A binder for this site must satisfy charged and polar side chains while covering the nonpolar surface beside them, so any substitution may trade one kind of contact for another. The target is a cytosolic protein from Flavobacteriales, or possibly one domain of it.

Target sequence: MGLFSNFLKGSEENKNSVEVQWVLLTEKSQIEEIILKSTTKPALIFKHSTRCGVSRMALKNFERGFDIAKTDLTLYFLDILKYRELSNEISDKFGVHHQSPQILLIKNKSVIYHDSHYQISIETVKGALLK

The starting design is a 69-residue helical minibinder: SPYAEAAELSQEDFEDEYESIRIMHRVIREGQAAGENLEAYGITKDFQREILDELIAYTAEYRRRKAAQ

Modelled complex:
């Protein structure tokens, strides 16, 4: 396994892709909604820093590799520079230390996978959803 | 500029961004040393330069903040 096993190779694309549909996470009440709804449909929260090259690359790679059906997963986008208080709330509720970029995959009210930086992996998300 | 962006961040956000930049720089350095084809993973020469420029700026800002404590 190579150092970059979590990266998509540069020309690979999701061949069945439609535009990734993000729900913007901007309100504290949405965190409670995410937790409750996660008992019927998993949610993924992407914590993004809009001013950082690493975070931009991670978001771009995630979007290019994304091929999970909309009916199987709801995607939430969190701008951590604008809504740091929401990121801190998520960290407190789930016991996952805030990092950026970071994803949290939530199913049945708990985080079943999280990762940060270059380790963010759509393949690991898919594997976790099957369990 | 990366200097202005670094200087404008709260301490919490600065620490998070600096950590992220340092990690990516290390991964790039290790990939280069191992002879990995970084371009195949979307880690272009331009991106490598961007990360290096960010690292330099954030390291200068880190030292500036430390000196002010």
């Amino acid at each position: 396994m190579g150092l970059f096993s979590n990266f998509l190779k540069g020309s690979e694309e999701n061949k069945n892709s439609v535009e990734v549909q993000w729900v913007l996470l901007t309100e504290k009440s949405q965190i409670e909604e995410i937790i409750l709804k996660s008992t019927t449909k998993p949610a993924l929260i992407f914590k993004h820093s809009t001013r950082c090259g690493v975070s931009r690359m991670a978001l771009k790679n995630f979007e290019r590799g994304f091929d999970i059906a909309k009916t199987d997963l709801t995607l939430y986008f969190l701008d951590i520079l604008k809504y740091r208080e929401l990121s801190n709330e998520i960290s407190d509720k789930f016991g996952v230390h805030h990092q950026s970029p970071q994803i949290l995959l939530i199913k049945n009210k708990s985080v079943i996978y999280h990762d940060s930086h270059y380790q963010i992996s759509i393949e690991t998300v898919k594997g976790a959803l099957l369990k | 500029s990366p200097y202005a962006e670094a200087a404008e961040l709260s301490q919490e956000d600065f620490e998070d961004e600096y950590e992220s930049i340092r990690i990516m720089h290390r991964v790039i350095r290790e990939g280069q040393a191992a002879g990995e084809n970084l371009e195949a993973y979307g880690i272009t020469k331009d991106f490598q330069r961007e990360i290096l420029d960010e690292l330099i700026a954030y390291t200068a800002e880190y030292r500036r903040r430390k000196a002010a404590q």

All structures and effects on binding described here are computed, not measured in a laboratory. Each step alters the incumbent, the best design so far, and is compared with it. Substitutions are always in the binder.

Problem. How does S20T, in helix 2, look for predicted binding?

Solution. Poor; it deteriorates. Serine packs against the target's V54. Threonine keeps that contact, reaches target H117 and hydrogen-bonds to the backbone of S100, but binder I23 loses H117. The extra methyl group may crowd its neighbours.

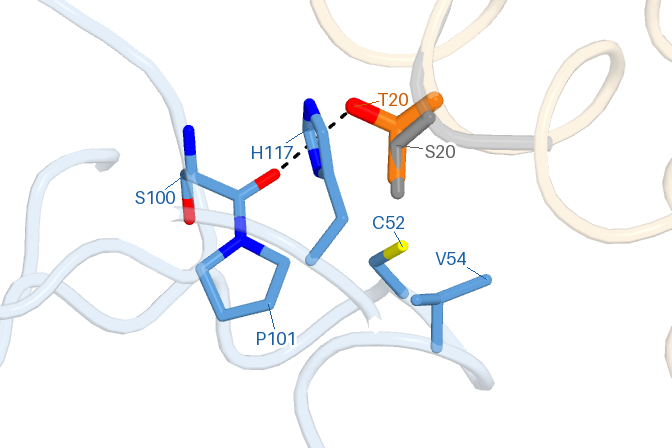
S20T near target V54, S100 and H117, with the old side chain gray, the new one orange and target residues blue. Each close-up shows one of several predicted models, with close polar atoms joined by dashes; the discussion ignores those that don't recur across predictions.

Problem. Do D13H and D16E, both in helix 2, strengthen or weaken the modelled complex?

Solution. They weaken it greatly. Both aspartates form salt bridges with the target's R84. E16 preserves its bridge, whereas H13 offers R84 a hydrogen bond and packs on target I80 and L81. The lost charge pair is a plausible cause, though the two changes are not separated.

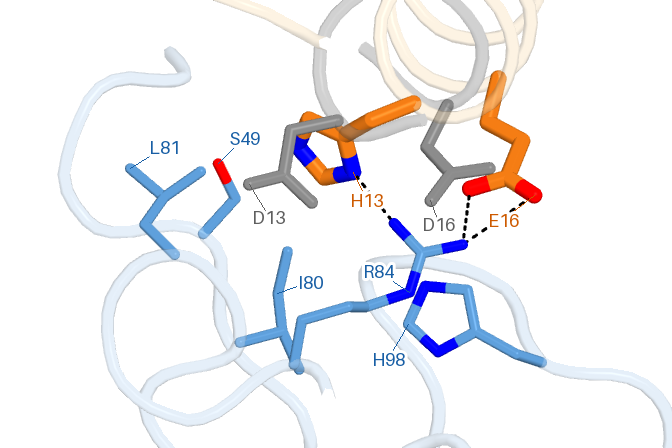
D13H and D16E with target I80, L81, R84 and H98.

Problem. Say what E12F, in helix 2, is expected to do to the interaction.

Solution. It loosens it severely. Glutamate lies against the target's R84 and pairs with its charge. Phenylalanine cannot form that salt bridge, but no reliable pose emerges to show what it does instead.

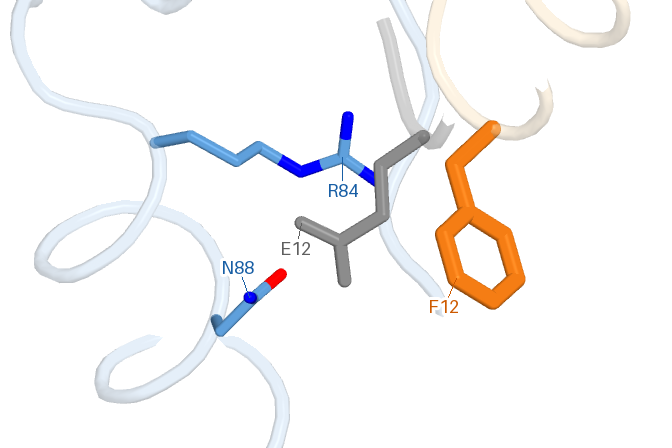
E12F beside target R84 and N88.

Problem. With E19A, in helix 2, is predicted binding tightened or loosened?

Solution. Loosened, by the look of it. Glutamate only grazes the target's Q99 and H117, and alanine makes no lasting contact. So faint an interaction hardly explains the loss.

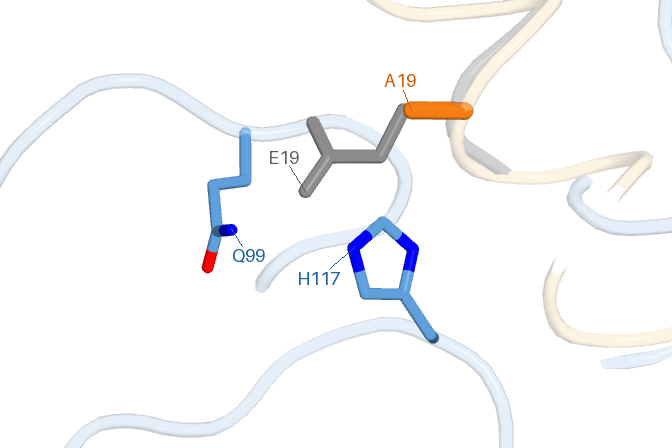
E19A near target Q99 and H117.

Problem. What is the computed outlook for binding with L9K, in the loop before helix 2?

Solution. Very poor. Leucine brushes the target's L81, and lysine brushes both L81 and R51. The contacts change little, although a positive charge near that arginine may be unwelcome.

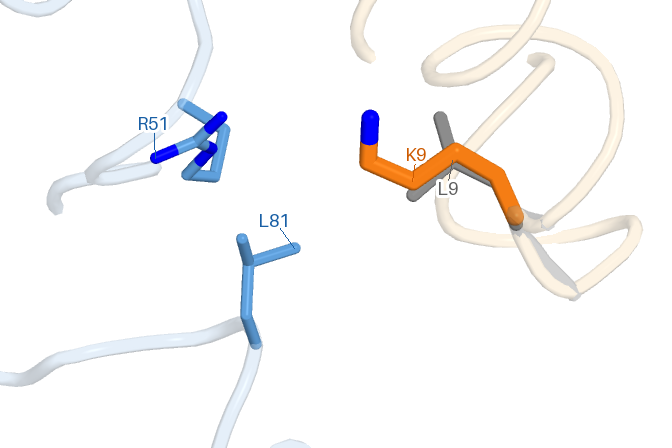
L9K near target R51 and L81.

Problem. Does E12Y strengthen or weaken the predicted complex?

Solution. It weakens it sharply. Tyrosine gives up the target's R84 to pack on H98 and hydrogen-bond to its backbone. Binder D16 also leaves R84 and H98 for target Q99, S100 and H117. With both aromatics faring badly at position 12, a ring seems a poor replacement for the acid.

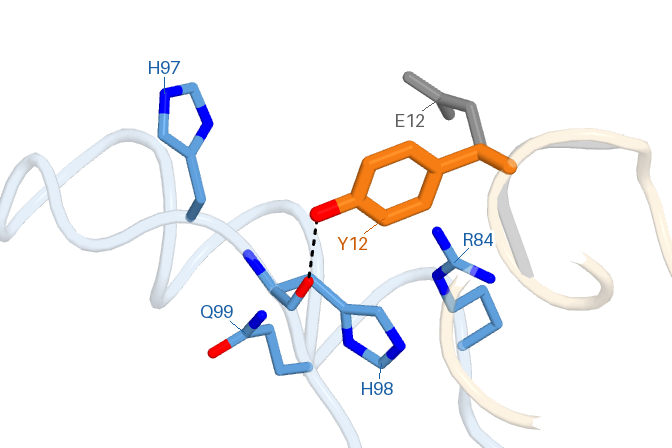
E12Y with target R84, H98 and Q99, the old binder laid onto the new pose.

Problem. Say what S20W does to the modelled interaction.

Solution. It loosens it drastically, and the complex has no dependable pose. Tryptophan probably cannot fit where serine meets the target's V54, which agrees with the milder penalty for threonine.

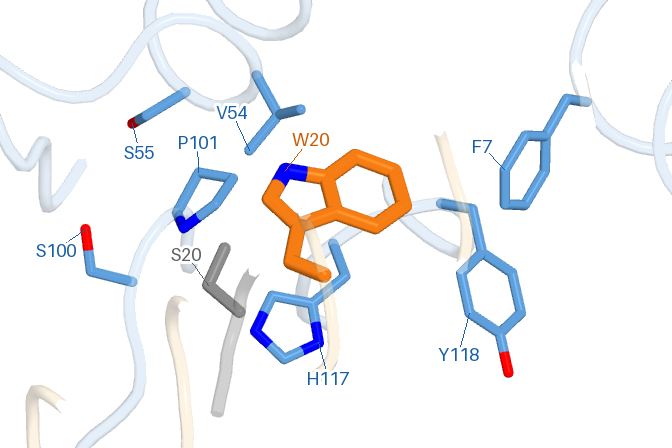
S20W among target V54, S100, P101, H117 and Y118.

Problem. With G31Y in helix 2 and E54N in helix 3, is binding expected to tighten or loosen?

Solution. To loosen. Tyrosine packs on the target's F4 and L8, where glycine merely skims L3 and F4, but the binder's following loop loses contacts with target F4, F7 and G10. Asparagine drops the glutamate's hydrogen bond to the backbone of target G53. Either change could be responsible.

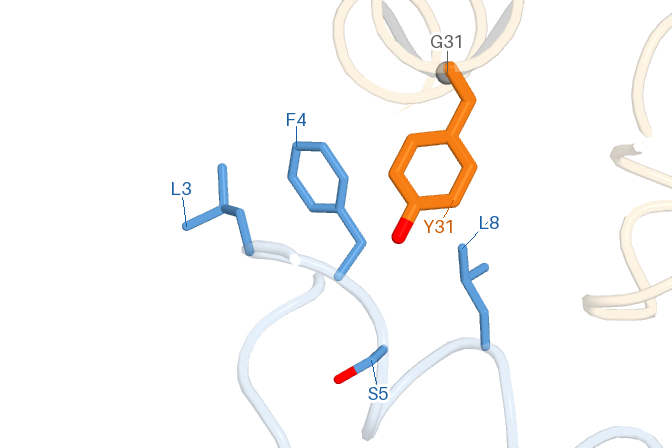
G31Y with target L3, F4 and L8.

Problem. How do D16G and E30D, both in helix 2, look for predicted binding?

Solution. Very poor; it falls steeply. Glycine surrenders the salt bridge to target R84 and the hydrogen bond to H98, and tends to destabilize helices. Either acid at position 30 scarcely reaches target L3, so D16G is the likelier cause.

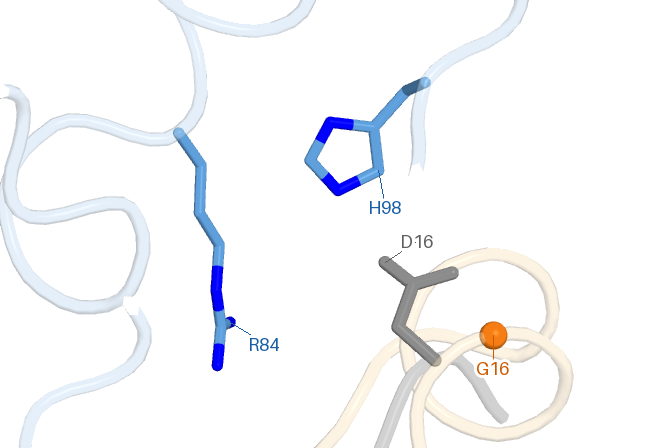
D16G beside target R84 and H98.

Problem. Do V27R and E30R, both in helix 2, strengthen or weaken the computed complex?

Solution. They strengthen it, and both enter the incumbent. V27 packs on the target's F4 and Y118, while R27 keeps only Y118. R30 moves from the edge of target L3 to the edge of Y118. Binder M24 gains target Y118, F47 gains V54 and the Y41 backbone bonds to N61, as several loop contacts with the target's N-terminal stretch disappear. Arginine can lie along an aromatic ring, which may help, but the credit belongs to the pair.

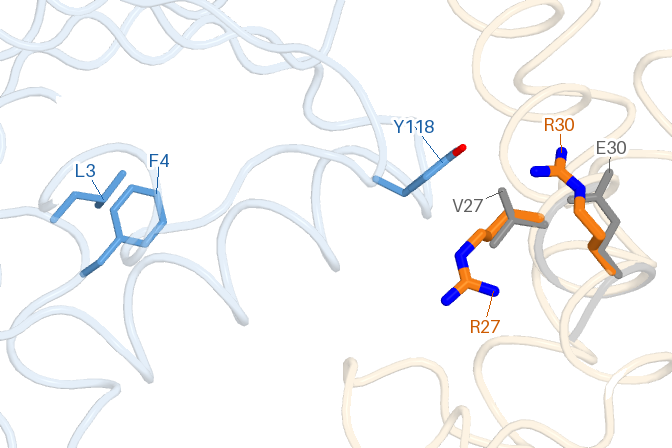
V27R and E30R with target L3, F4 and Y118.

Problem. Say what E8S in helix 1, together with R27F, does to the predicted interaction.

Solution. It loosens it. Serine reduces a salt bridge with the target's R51 to a hydrogen bond. Phenylalanine keeps target Y118 and adds L3 and F4, while binder Y41 loses its bond to N61. The added nonpolar contact apparently does not cover the losses.

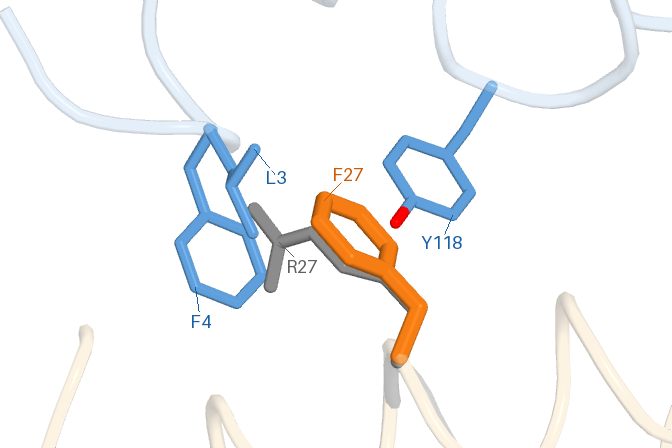
R27F with target L3, F4 and Y118, the old binder laid onto the new pose.

Problem. With R27E, and E50M in helix 3, is modelled binding tightened or loosened?

Solution. Much loosened. E27 still lies on the target's Y118 and adds F4, but reverses the charge. Methionine exchanges a salt bridge with target R56 for packing on G53, and binder F47 loses G53 and V54. Both substitutions are suspects.

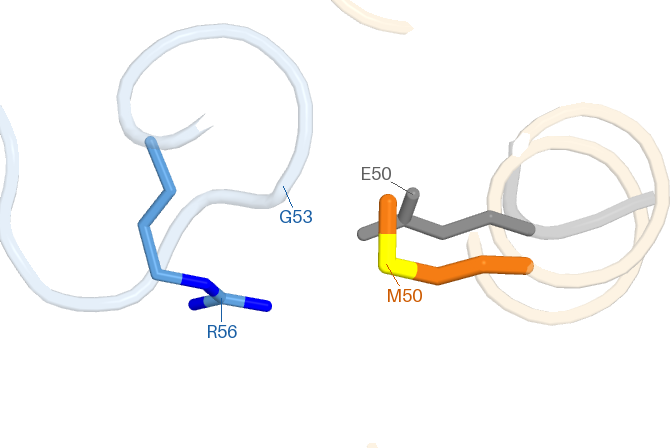
E50M near target G53 and R56.

Problem. How do G42I, in the loop before helix 3, and E54H look for predicted binding?

Solution. Very unfavorable. Glycine has only glancing contacts, whereas isoleucine packs on the target's A58 and bonds through its backbone to N61. Histidine replaces a hydrogen bond to target G53 with packing on G53 and V54. These contacts leave the decline unexplained; the loop may need glycine's flexibility.

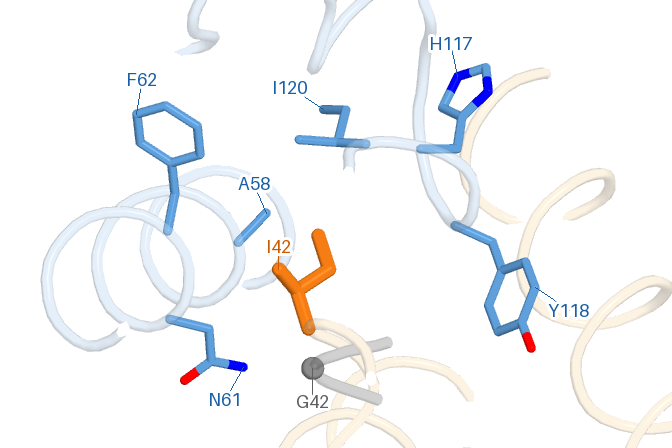
G42I near target A58 and N61, the old binder laid onto the new pose.

Problem. Do L9Q and F47Y, the latter in helix 3, strengthen or weaken the modelled complex?

Solution. They weaken it greatly, leaving no trustworthy pose. L9 is peripheral, while F47 rests on the target's G53, V54 and M57, where a hydroxyl might be hard to bury. Yet L9K alone is also costly, so tyrosine cannot simply take the blame.

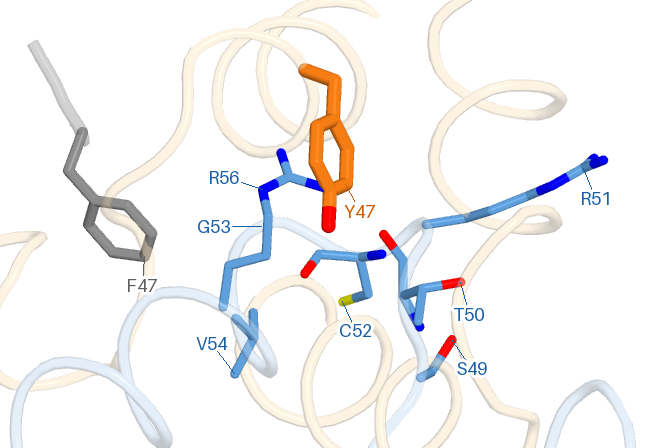
F47Y near target G53, V54 and R56, the variant laid onto the earlier design's pose.

Problem. Say what E17H, in helix 2, is computed to do to the interaction.

Solution. It tightens it, and is carried forward. Histidine retains glutamate's hydrogen bond to the target's S49 and its contact with C52, and adds packing on S49 and R51. Binder E19 also gains a hydrogen bond to target Q99, though M24 loses Y118. The flat, polar ring seems to fill this spot while preserving the bond.

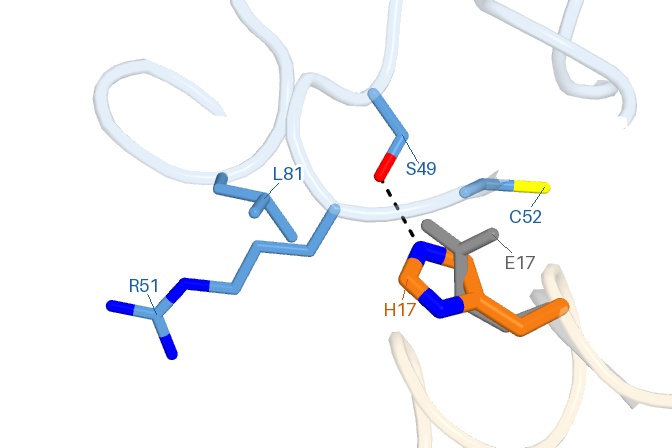
E17H with target S49, R51 and C52.

Problem. With S20A and E54P, is predicted binding tightened or loosened?

Solution. Tightened, and both join the incumbent. Alanine packs on the target's V54 as serine does. E54 by now hardly reaches target G53, and proline has no stable contact. Binder E19 gains target H117, and the backbone bond to N61 passes from binder Y41 to G42. A small, helix-favoring residue plausibly suits position 20, but its share cannot be separated from proline's.

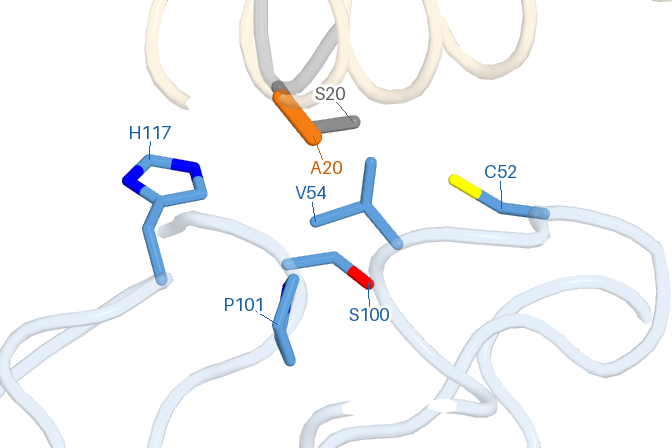
S20A among target V54, S100 and H117.

Problem. How does R27F on its own look for predicted binding?

Solution. Poor; it declines. Both side chains pack on the target's Y118, but with phenylalanine, binder E19 loses target H117 and F47 loses G53. Contact with Y118 alone seems insufficient, and arginine's charge or flexibility may matter.

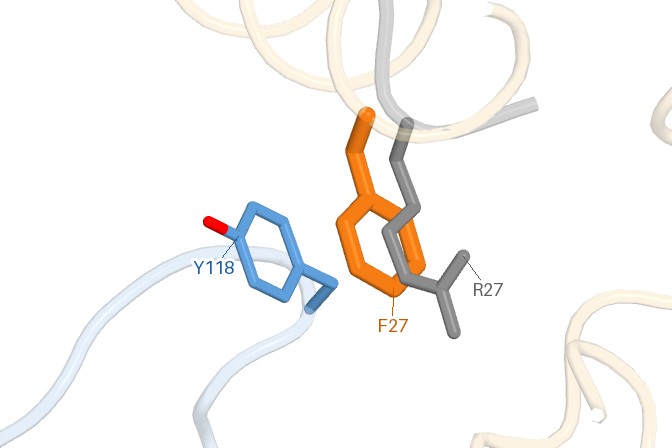
R27F against target Y118.

The best design overall carries E17H, S20A, V27R, E30R and E54P. It is predicted to bind far better than the start, with a confidently modelled interface.

Final sequence: SPYAEAAELSQEDFEDHYEAIRIMHRRIRRGQAAGENLEAYGITKDFQREILDPLIAYTAEYRRRKAAQ

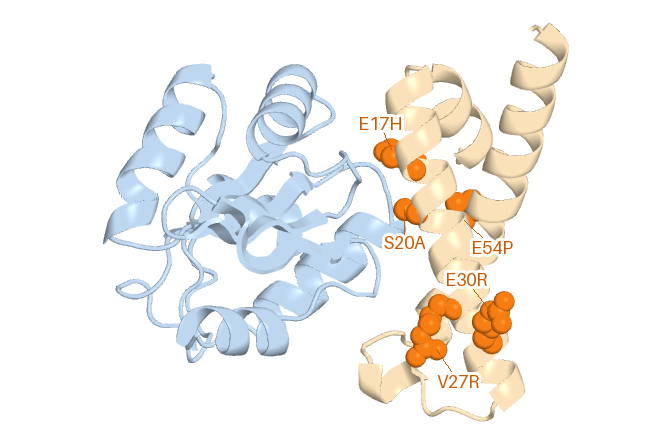
The final complex, target pale blue and binder pale orange, with side chains that differ from the start as orange spheres.

The predictions favor a binder anchored by helix 2. They favor acids at binder positions 12, 13 and 16 around the target's R84, histidine at 17 against S49, R51 and C52, and glutamate at 19 beside Q99 and H117. Position 20 suits a very small side chain facing target V54, and 27 suits arginine on Y118, an advantage first seen alongside R30. Nonpolar binder residues I23, M24, I43 and F47 cover the target's V54, M57 and Y118, while the backbone of binder G42 bonds to target N61.

They disfavor aromatics at binder position 12, bulk at 20, lysine at 9, alanine at 19 and phenylalanine at 27. Paired substitutions also caution against removing the acids at 13, 16 or 50, or enlarging G42. Extra contacts, including those with the target's N-terminal stretch, do not by themselves improve predicted binding.